# A Helical Minibinder Against a Cronobacter DUF4440 Protein

The starting design is a 91-residue minibinder that rests its second and third helices against a DUF4440 domain-containing protein from Cronobacter. All structures and binding outcomes described here are computed, and none has been measured.

Target sequence: MLLERLITLEQSLHGDQRRDRAWLEYLLHPQFCEVTRSGVLVSRDETIDALTQETGTACIVSDSFTLLSVNAGSAILRYRTCTPEGQRPAWRASHWVRVDETRWQLIFHQGTPAV

Starting binder: GQPYTPEALKNYEEKIEKHAKEFKKVAKSEGKKLEKAKKLREEVLKDYNKFLDFYETNVHQKEKAKPLNKAAEKFQKLLEKIKELIKKNEQ

On binder helix 2, D53 and E56 form salt bridges with target R37 and R88, and E56 also hydrogen-bonds to target S38. Binder L45, N49 and L52 line the target loop carrying E85, Q87 and R88. Beyond the helix, binder H60 lies against target V42 and A50, while N69 on helix 3 makes a backbone hydrogen bond with target T55. Each candidate derives from the best design so far, called the parent.

## The flanks of the binding face

Put simply, R41N/V59F/N69R is predicted to make the binder stick far less tightly. In the parent, R41 grazes target E85, V59 grazes target A50, and N69 bonds to target T55. The candidate cannot be placed reliably on the target. Larger side chains at 59 and 69 may crowd the interface, but the effects cannot be separated.

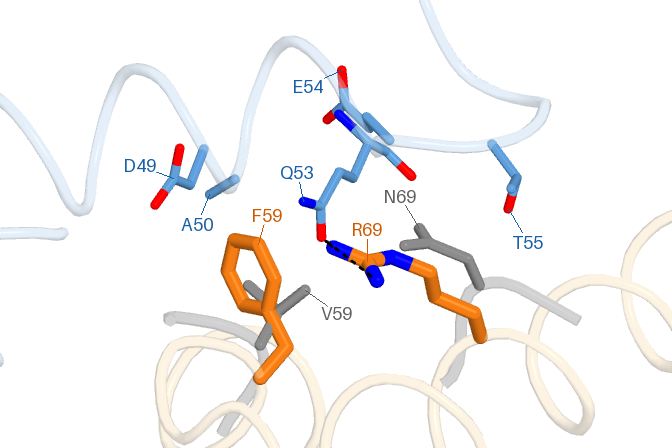
Binder N69R and V59F near target D49, A50, Q53, E54 and T55, with old side chains in gray, new ones in orange and target residues in blue. Throughout, dashed lines are the polar contacts of just the one model drawn; the text follows the consensus of the predictions, so the two can differ.

With E80K in place, the target is engaged better in the model than by the parent. This helix 3 position has no lasting contact with the target as either glutamate or lysine, so the contacts do not explain the gain. The charge reversal is carried forward.

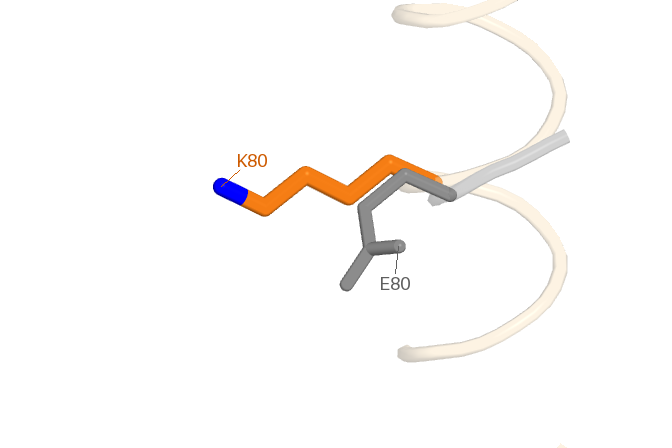
Binder E80K, with no target residue close enough to draw.

With Y55K/K66P/L79V, the binder's predicted hold on the target tightens. Position 55 on helix 2 brushes target E54 both before and after. On helix 3, position 66 loses a faint contact with target Q53, position 79 acquires one with target E85, and the unchanged E73 gains a hydrogen bond to target T55. Lysine may suit the acidic E54, or helix 3 may settle differently, but no mutation can be credited alone. All three enter the parent.

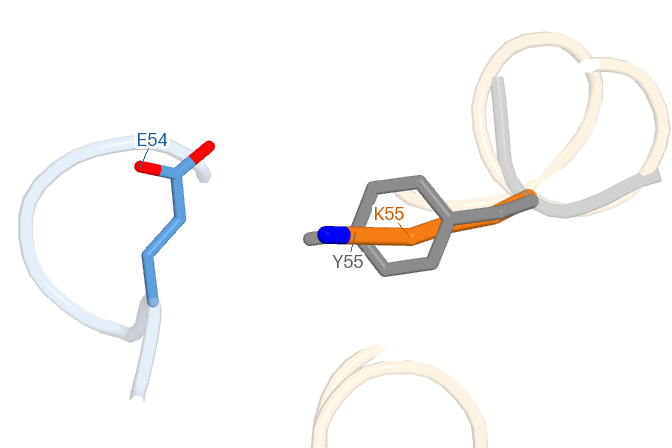
Binder Y55K beside target E54.

Engineered into the parent, H60Y/N69D loosens computed binding and is set aside. The tyrosine keeps the histidine's contacts with target V42, E46 and A50 and also reaches T36. Aspartate at 69, however, gives up the asparagine's hydrogen bonds to target Q53 and T55, and binder E73 loses its bond to T55. An aspartate side chain cannot donate a hydrogen bond to the Q53 backbone as an amide can, which plausibly outweighs any benefit from the larger ring at 60.

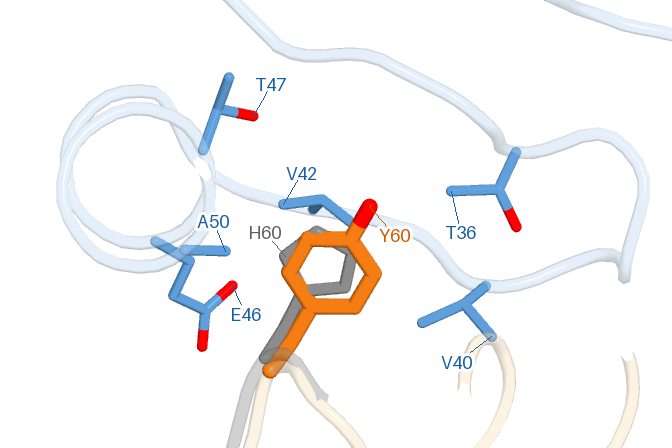
Binder H60Y among target T36, V40, V42, E46, T47 and A50.

## Helix 2 and the target loops it faces

R41Q/K64Y/L78V is expected to leave the binder sticking about as tightly as before. Glutamine at 41 drops the arginine's glancing contact with target E85, and binder K83 now forms a salt bridge with that glutamate. Positions 64 and 78 on helix 3 stay clear of the target. The new ion pair brings no evident net gain, and the parent is retained.

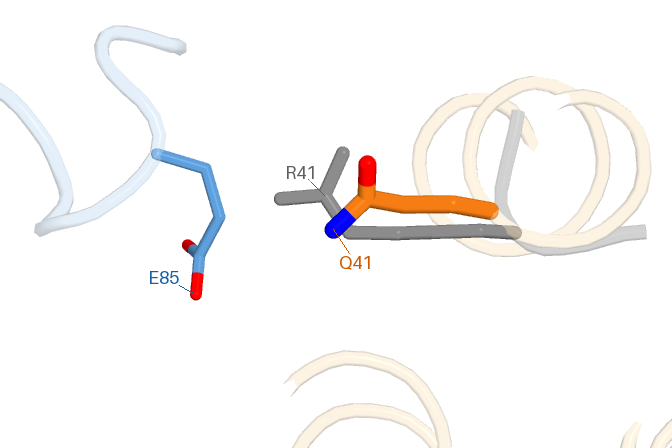
Binder R41Q near target E85.

With E56M/A65E in place, predicted engagement is far worse than the parent's, and no dependable complex emerges. Binder E56 normally nestles against target T36, R37 and S38, pairing with R37 and R88 and hydrogen-bonding to S38, whereas A65 only skims target Q53. Methionine offers length without charge, so the missing carboxylate is the likelier cause, although the new glutamate on helix 3 may contribute.

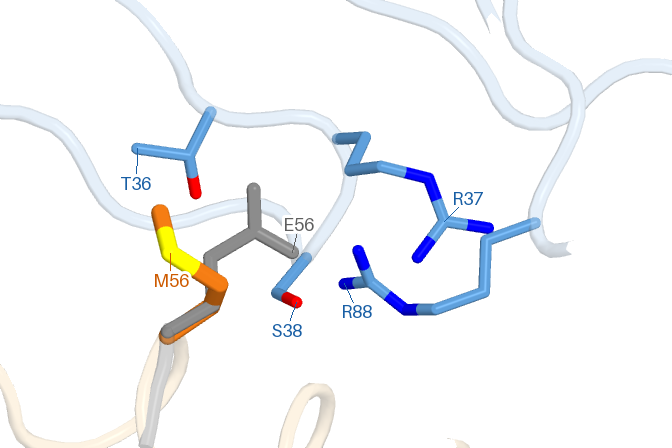
Binder E56M laid onto the parent's pose, with target T36, R37, S38 and R88.

With E43K/K55R, the modelled hold is essentially unchanged. Arginine at 55 turns a marginal contact with target E54 into a salt bridge, while position 43 remains outside the interface. An ion pair at the rim may do little more than repay the cost of displacing water. Neither mutation is kept.

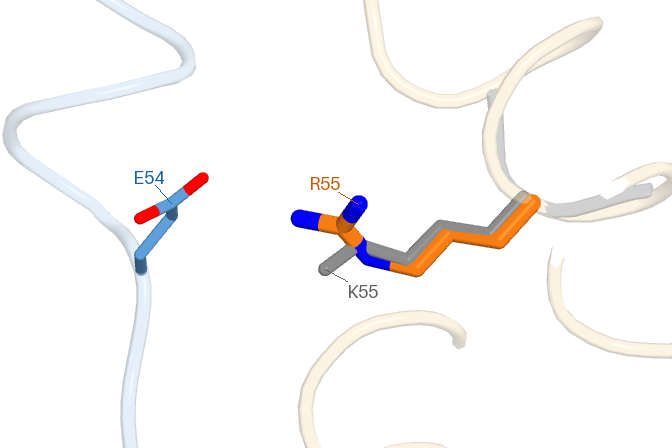
Binder K55R beside target E54.

Introduced into the parent, E43D/N49S/K55W greatly weakens predicted binding, leaving no credible bound arrangement. Of these helix 2 residues, N49 is the most involved, lying against target Q87 and R88; K55 only grazes target E54, and E43 has no stable partner. Serine may be too short to meet the loop, or tryptophan too bulky beside E54.

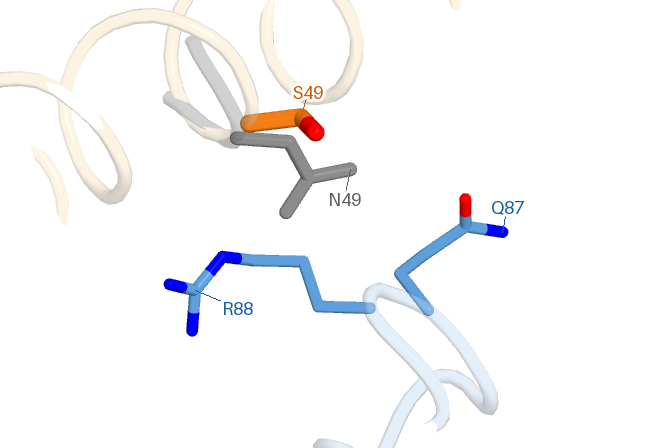
Binder N49S laid onto the parent's pose, with target Q87 and R88.

Put simply, L52D/E56D/T57V makes the binder adhere far less tightly in the prediction. In the parent, L52 leans on target R88, E56 bridges target R37 and R88, and T57 lightly meets target S38 and V40. The candidate's placement is uncertain. Adding acid near the arginines is apparently not enough: aspartate at 52 removes a nonpolar surface, and at 56 it keeps the charge but shortens its reach.

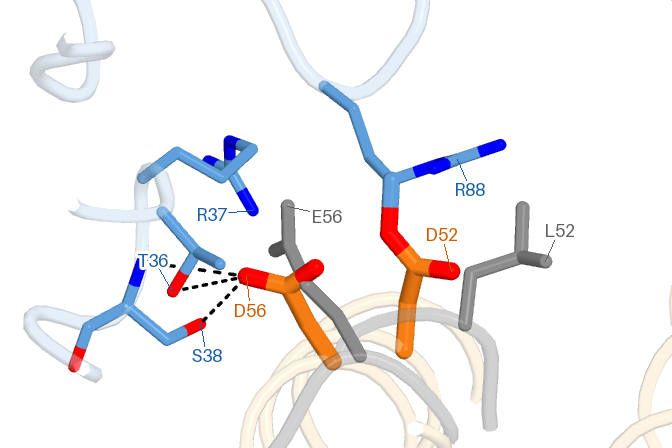
Binder E56D and L52D with target T36, R37, S38 and R88.

## The rim and outer surface

With R41L/K64Y in place, the target is predicted to be better engaged, and both mutations are carried forward. Leucine at 41 relinquishes the light contact with target E85, and position 64 stays off the target. Binder K83 gains a salt bridge to E85, while E73 loses its hydrogen bond to target T55. Because K64Y and the same bridge also appear in the neutral R41Q/K64Y/L78V, the difference may lie in leucine at 41 or in retaining L78, either of which could favor a helix.

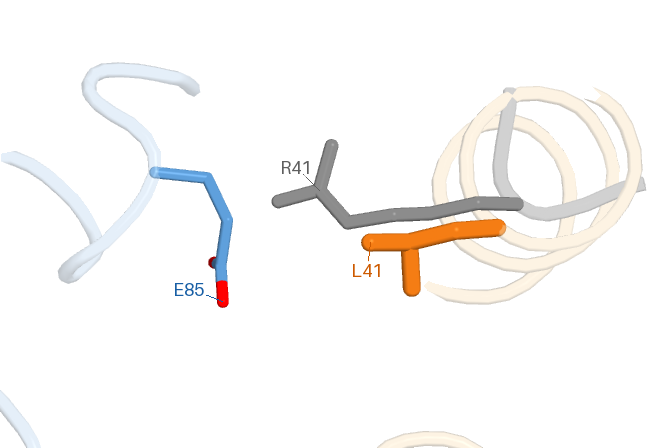
Binder R41L near target E85.

With E42K, the computed grip stays about the same. Neither glutamate nor lysine makes a persistent contact from this helix 2 position, which appears to tolerate either charge. The parent keeps E42.

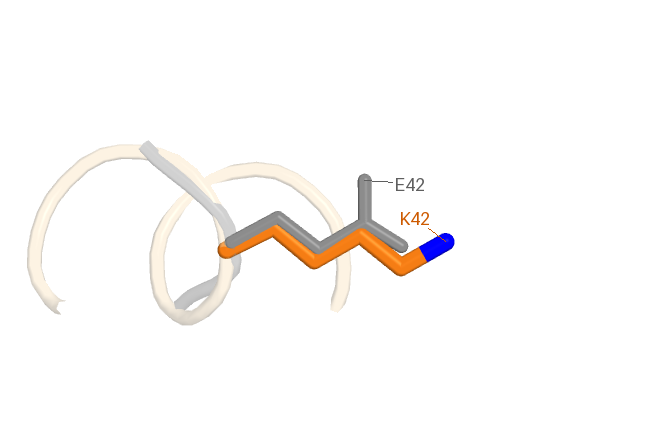
Binder E42K, with no target residue near enough to show.

Built into the parent, S29A/K87E roughly preserves predicted binding. Position 29 lies in a binder loop and position 87 near the end of helix 3, and neither engages the target before or after. The result fits their peripheral location, and the candidate is not adopted.

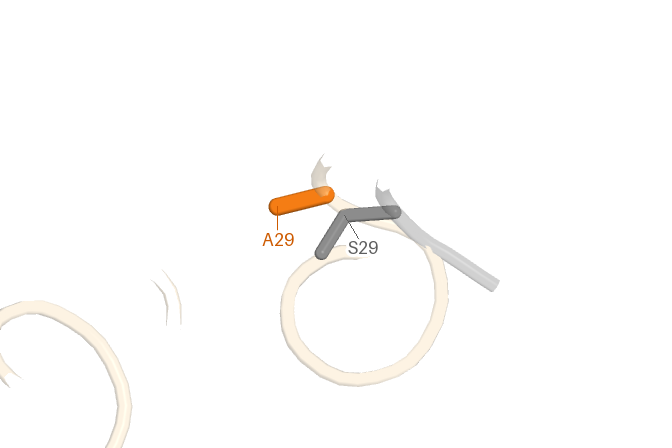
Binder S29A, with no target residue within drawing distance.

E30G/Y48K/K87E is predicted to make the binder stick more tightly, and this candidate becomes the parent. The sites, in a loop, helix 2 and helix 3 respectively, have no sustained target contact in either form, yet binder E73 recovers its hydrogen bond to target T55. An indirect adjustment of the helices is possible. The neutral result for S29A/K87E points toward E30G or Y48K without isolating either.

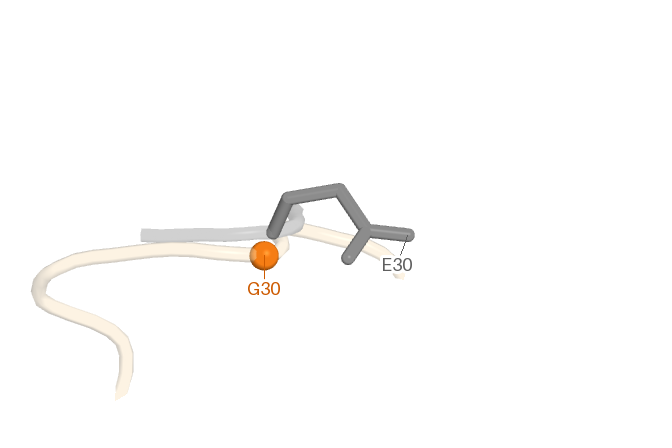
Binder E30G, with no target residue close enough to appear.

## Polar contacts across helices 2 and 3

With K62R/N69V/K83Y in place, modelled engagement is far poorer, and the binder has no well-defined position on the target. In the parent's helix 3, K62 brushes target D49, N69 hydrogen-bonds to target Q53 and T55, and K83 pairs with target E85. Valine lacks the amide and tyrosine the positive charge, so either loss could matter. Every candidate that replaces N69 fares worse, though always in company with other mutations.

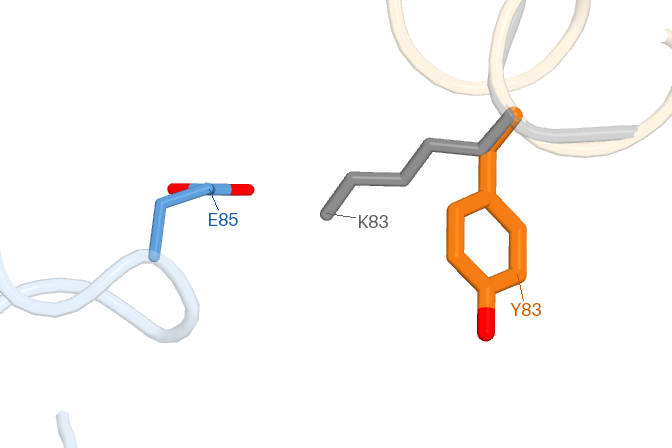
Binder K83Y laid onto the parent's pose, beside target E85.

With E56Q, the predicted hold loosens drastically, and no trustworthy complex is obtained. Binder E56 forms salt bridges with target R37 and R88 and hydrogen-bonds to both the backbone and side chain of target S38. Glutamine is nearly the same size and can still hydrogen-bond, but it is neutral. This isolated mutation strongly suggests that the site needs the carboxylate, in keeping with the result for E56M/A65E.

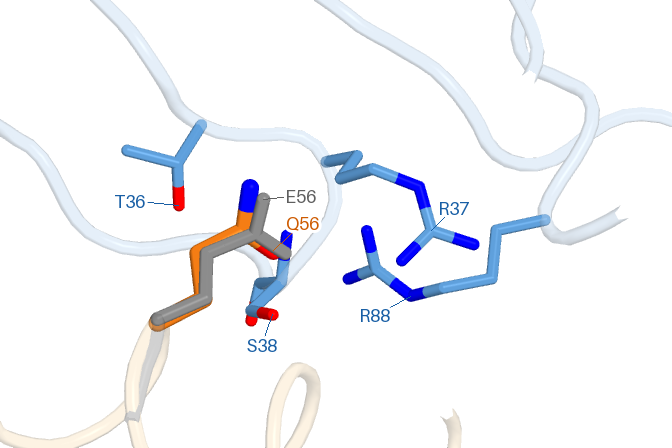
Binder E56Q laid onto the parent's pose, with target T36, R37, S38 and R88.

Engineered into the parent, L52V/D53K/E73A sharply weakens computed binding and leaves the docking unresolved. Before mutation, L52 supports target R88, D53 pairs with target R37 and R88, and E73 bonds to target T55. Lysine at 53 would set a positive charge against the arginines, making repulsion a likely factor. The shorter valine and the loss of the polar group at 73 may add to the damage.

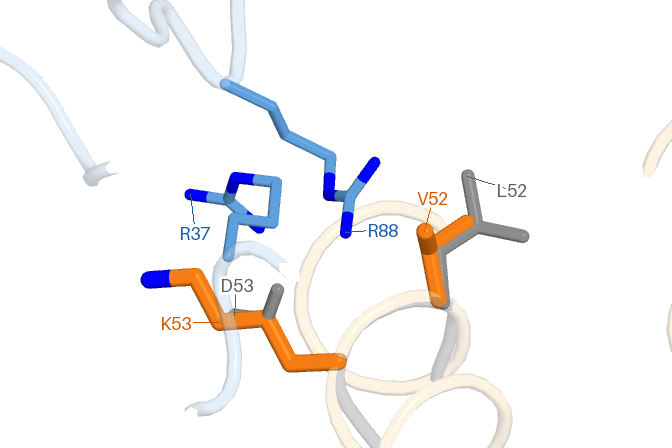
Binder D53K and L52V facing target R37 and R88.

## The interface as a whole

The best design carries E80K, Y55K/K66P/L79V, R41L/K64Y and E30G/Y48K/K87E. It is predicted to bind far better than the starting design, and its interface is modelled with confidence.

Final binder: GQPYTPEALKNYEEKIEKHAKEFKKVAKSGGKKLEKAKKLLEEVLKDKNKFLDFKETNVHQKEYAPPLNKAAEKFQKLVKKIKELIEKNEQ

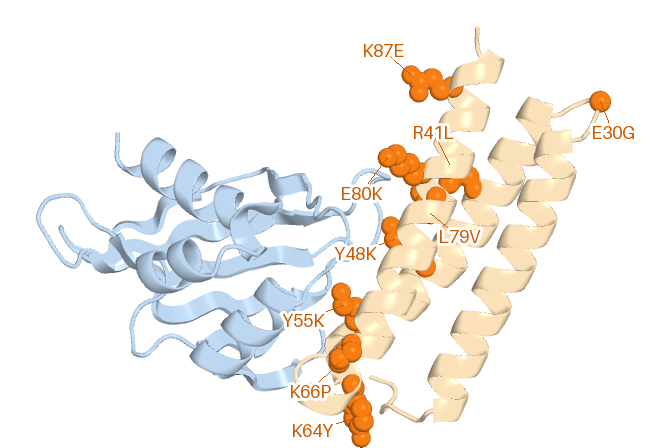
The final complex, with the target in pale blue, the binder in pale orange and side chains that differ from the start as orange spheres.

The predictions favor, above all, an acidic patch on binder helix 2 facing target R37 and R88. Glutamate at 56 has the clearest support, apparently for both its charge and its reach. Combined mutations also argue for aspartate at 53, leucine at 52 against target R88, and asparagine at 49 beside target Q87.

Around this center, the favored design keeps L45 against target E85 and Q87, and H60 against target V42, E46 and A50. Binder helix 3 supplies polar partners: N69 for target Q53 and T55, E73 for T55, Q76 for the T57 backbone, and K83 for E85.

The models disfavor candidates that neutralize or shorten binder E56, reverse the charge of D53, or replace N49, L52 or N69, and an extra salt bridge at the rim does not guarantee improvement. Every predicted gain comes from positions with little or no direct target contact, so the favored approach is to preserve the central side chains and vary their surroundings.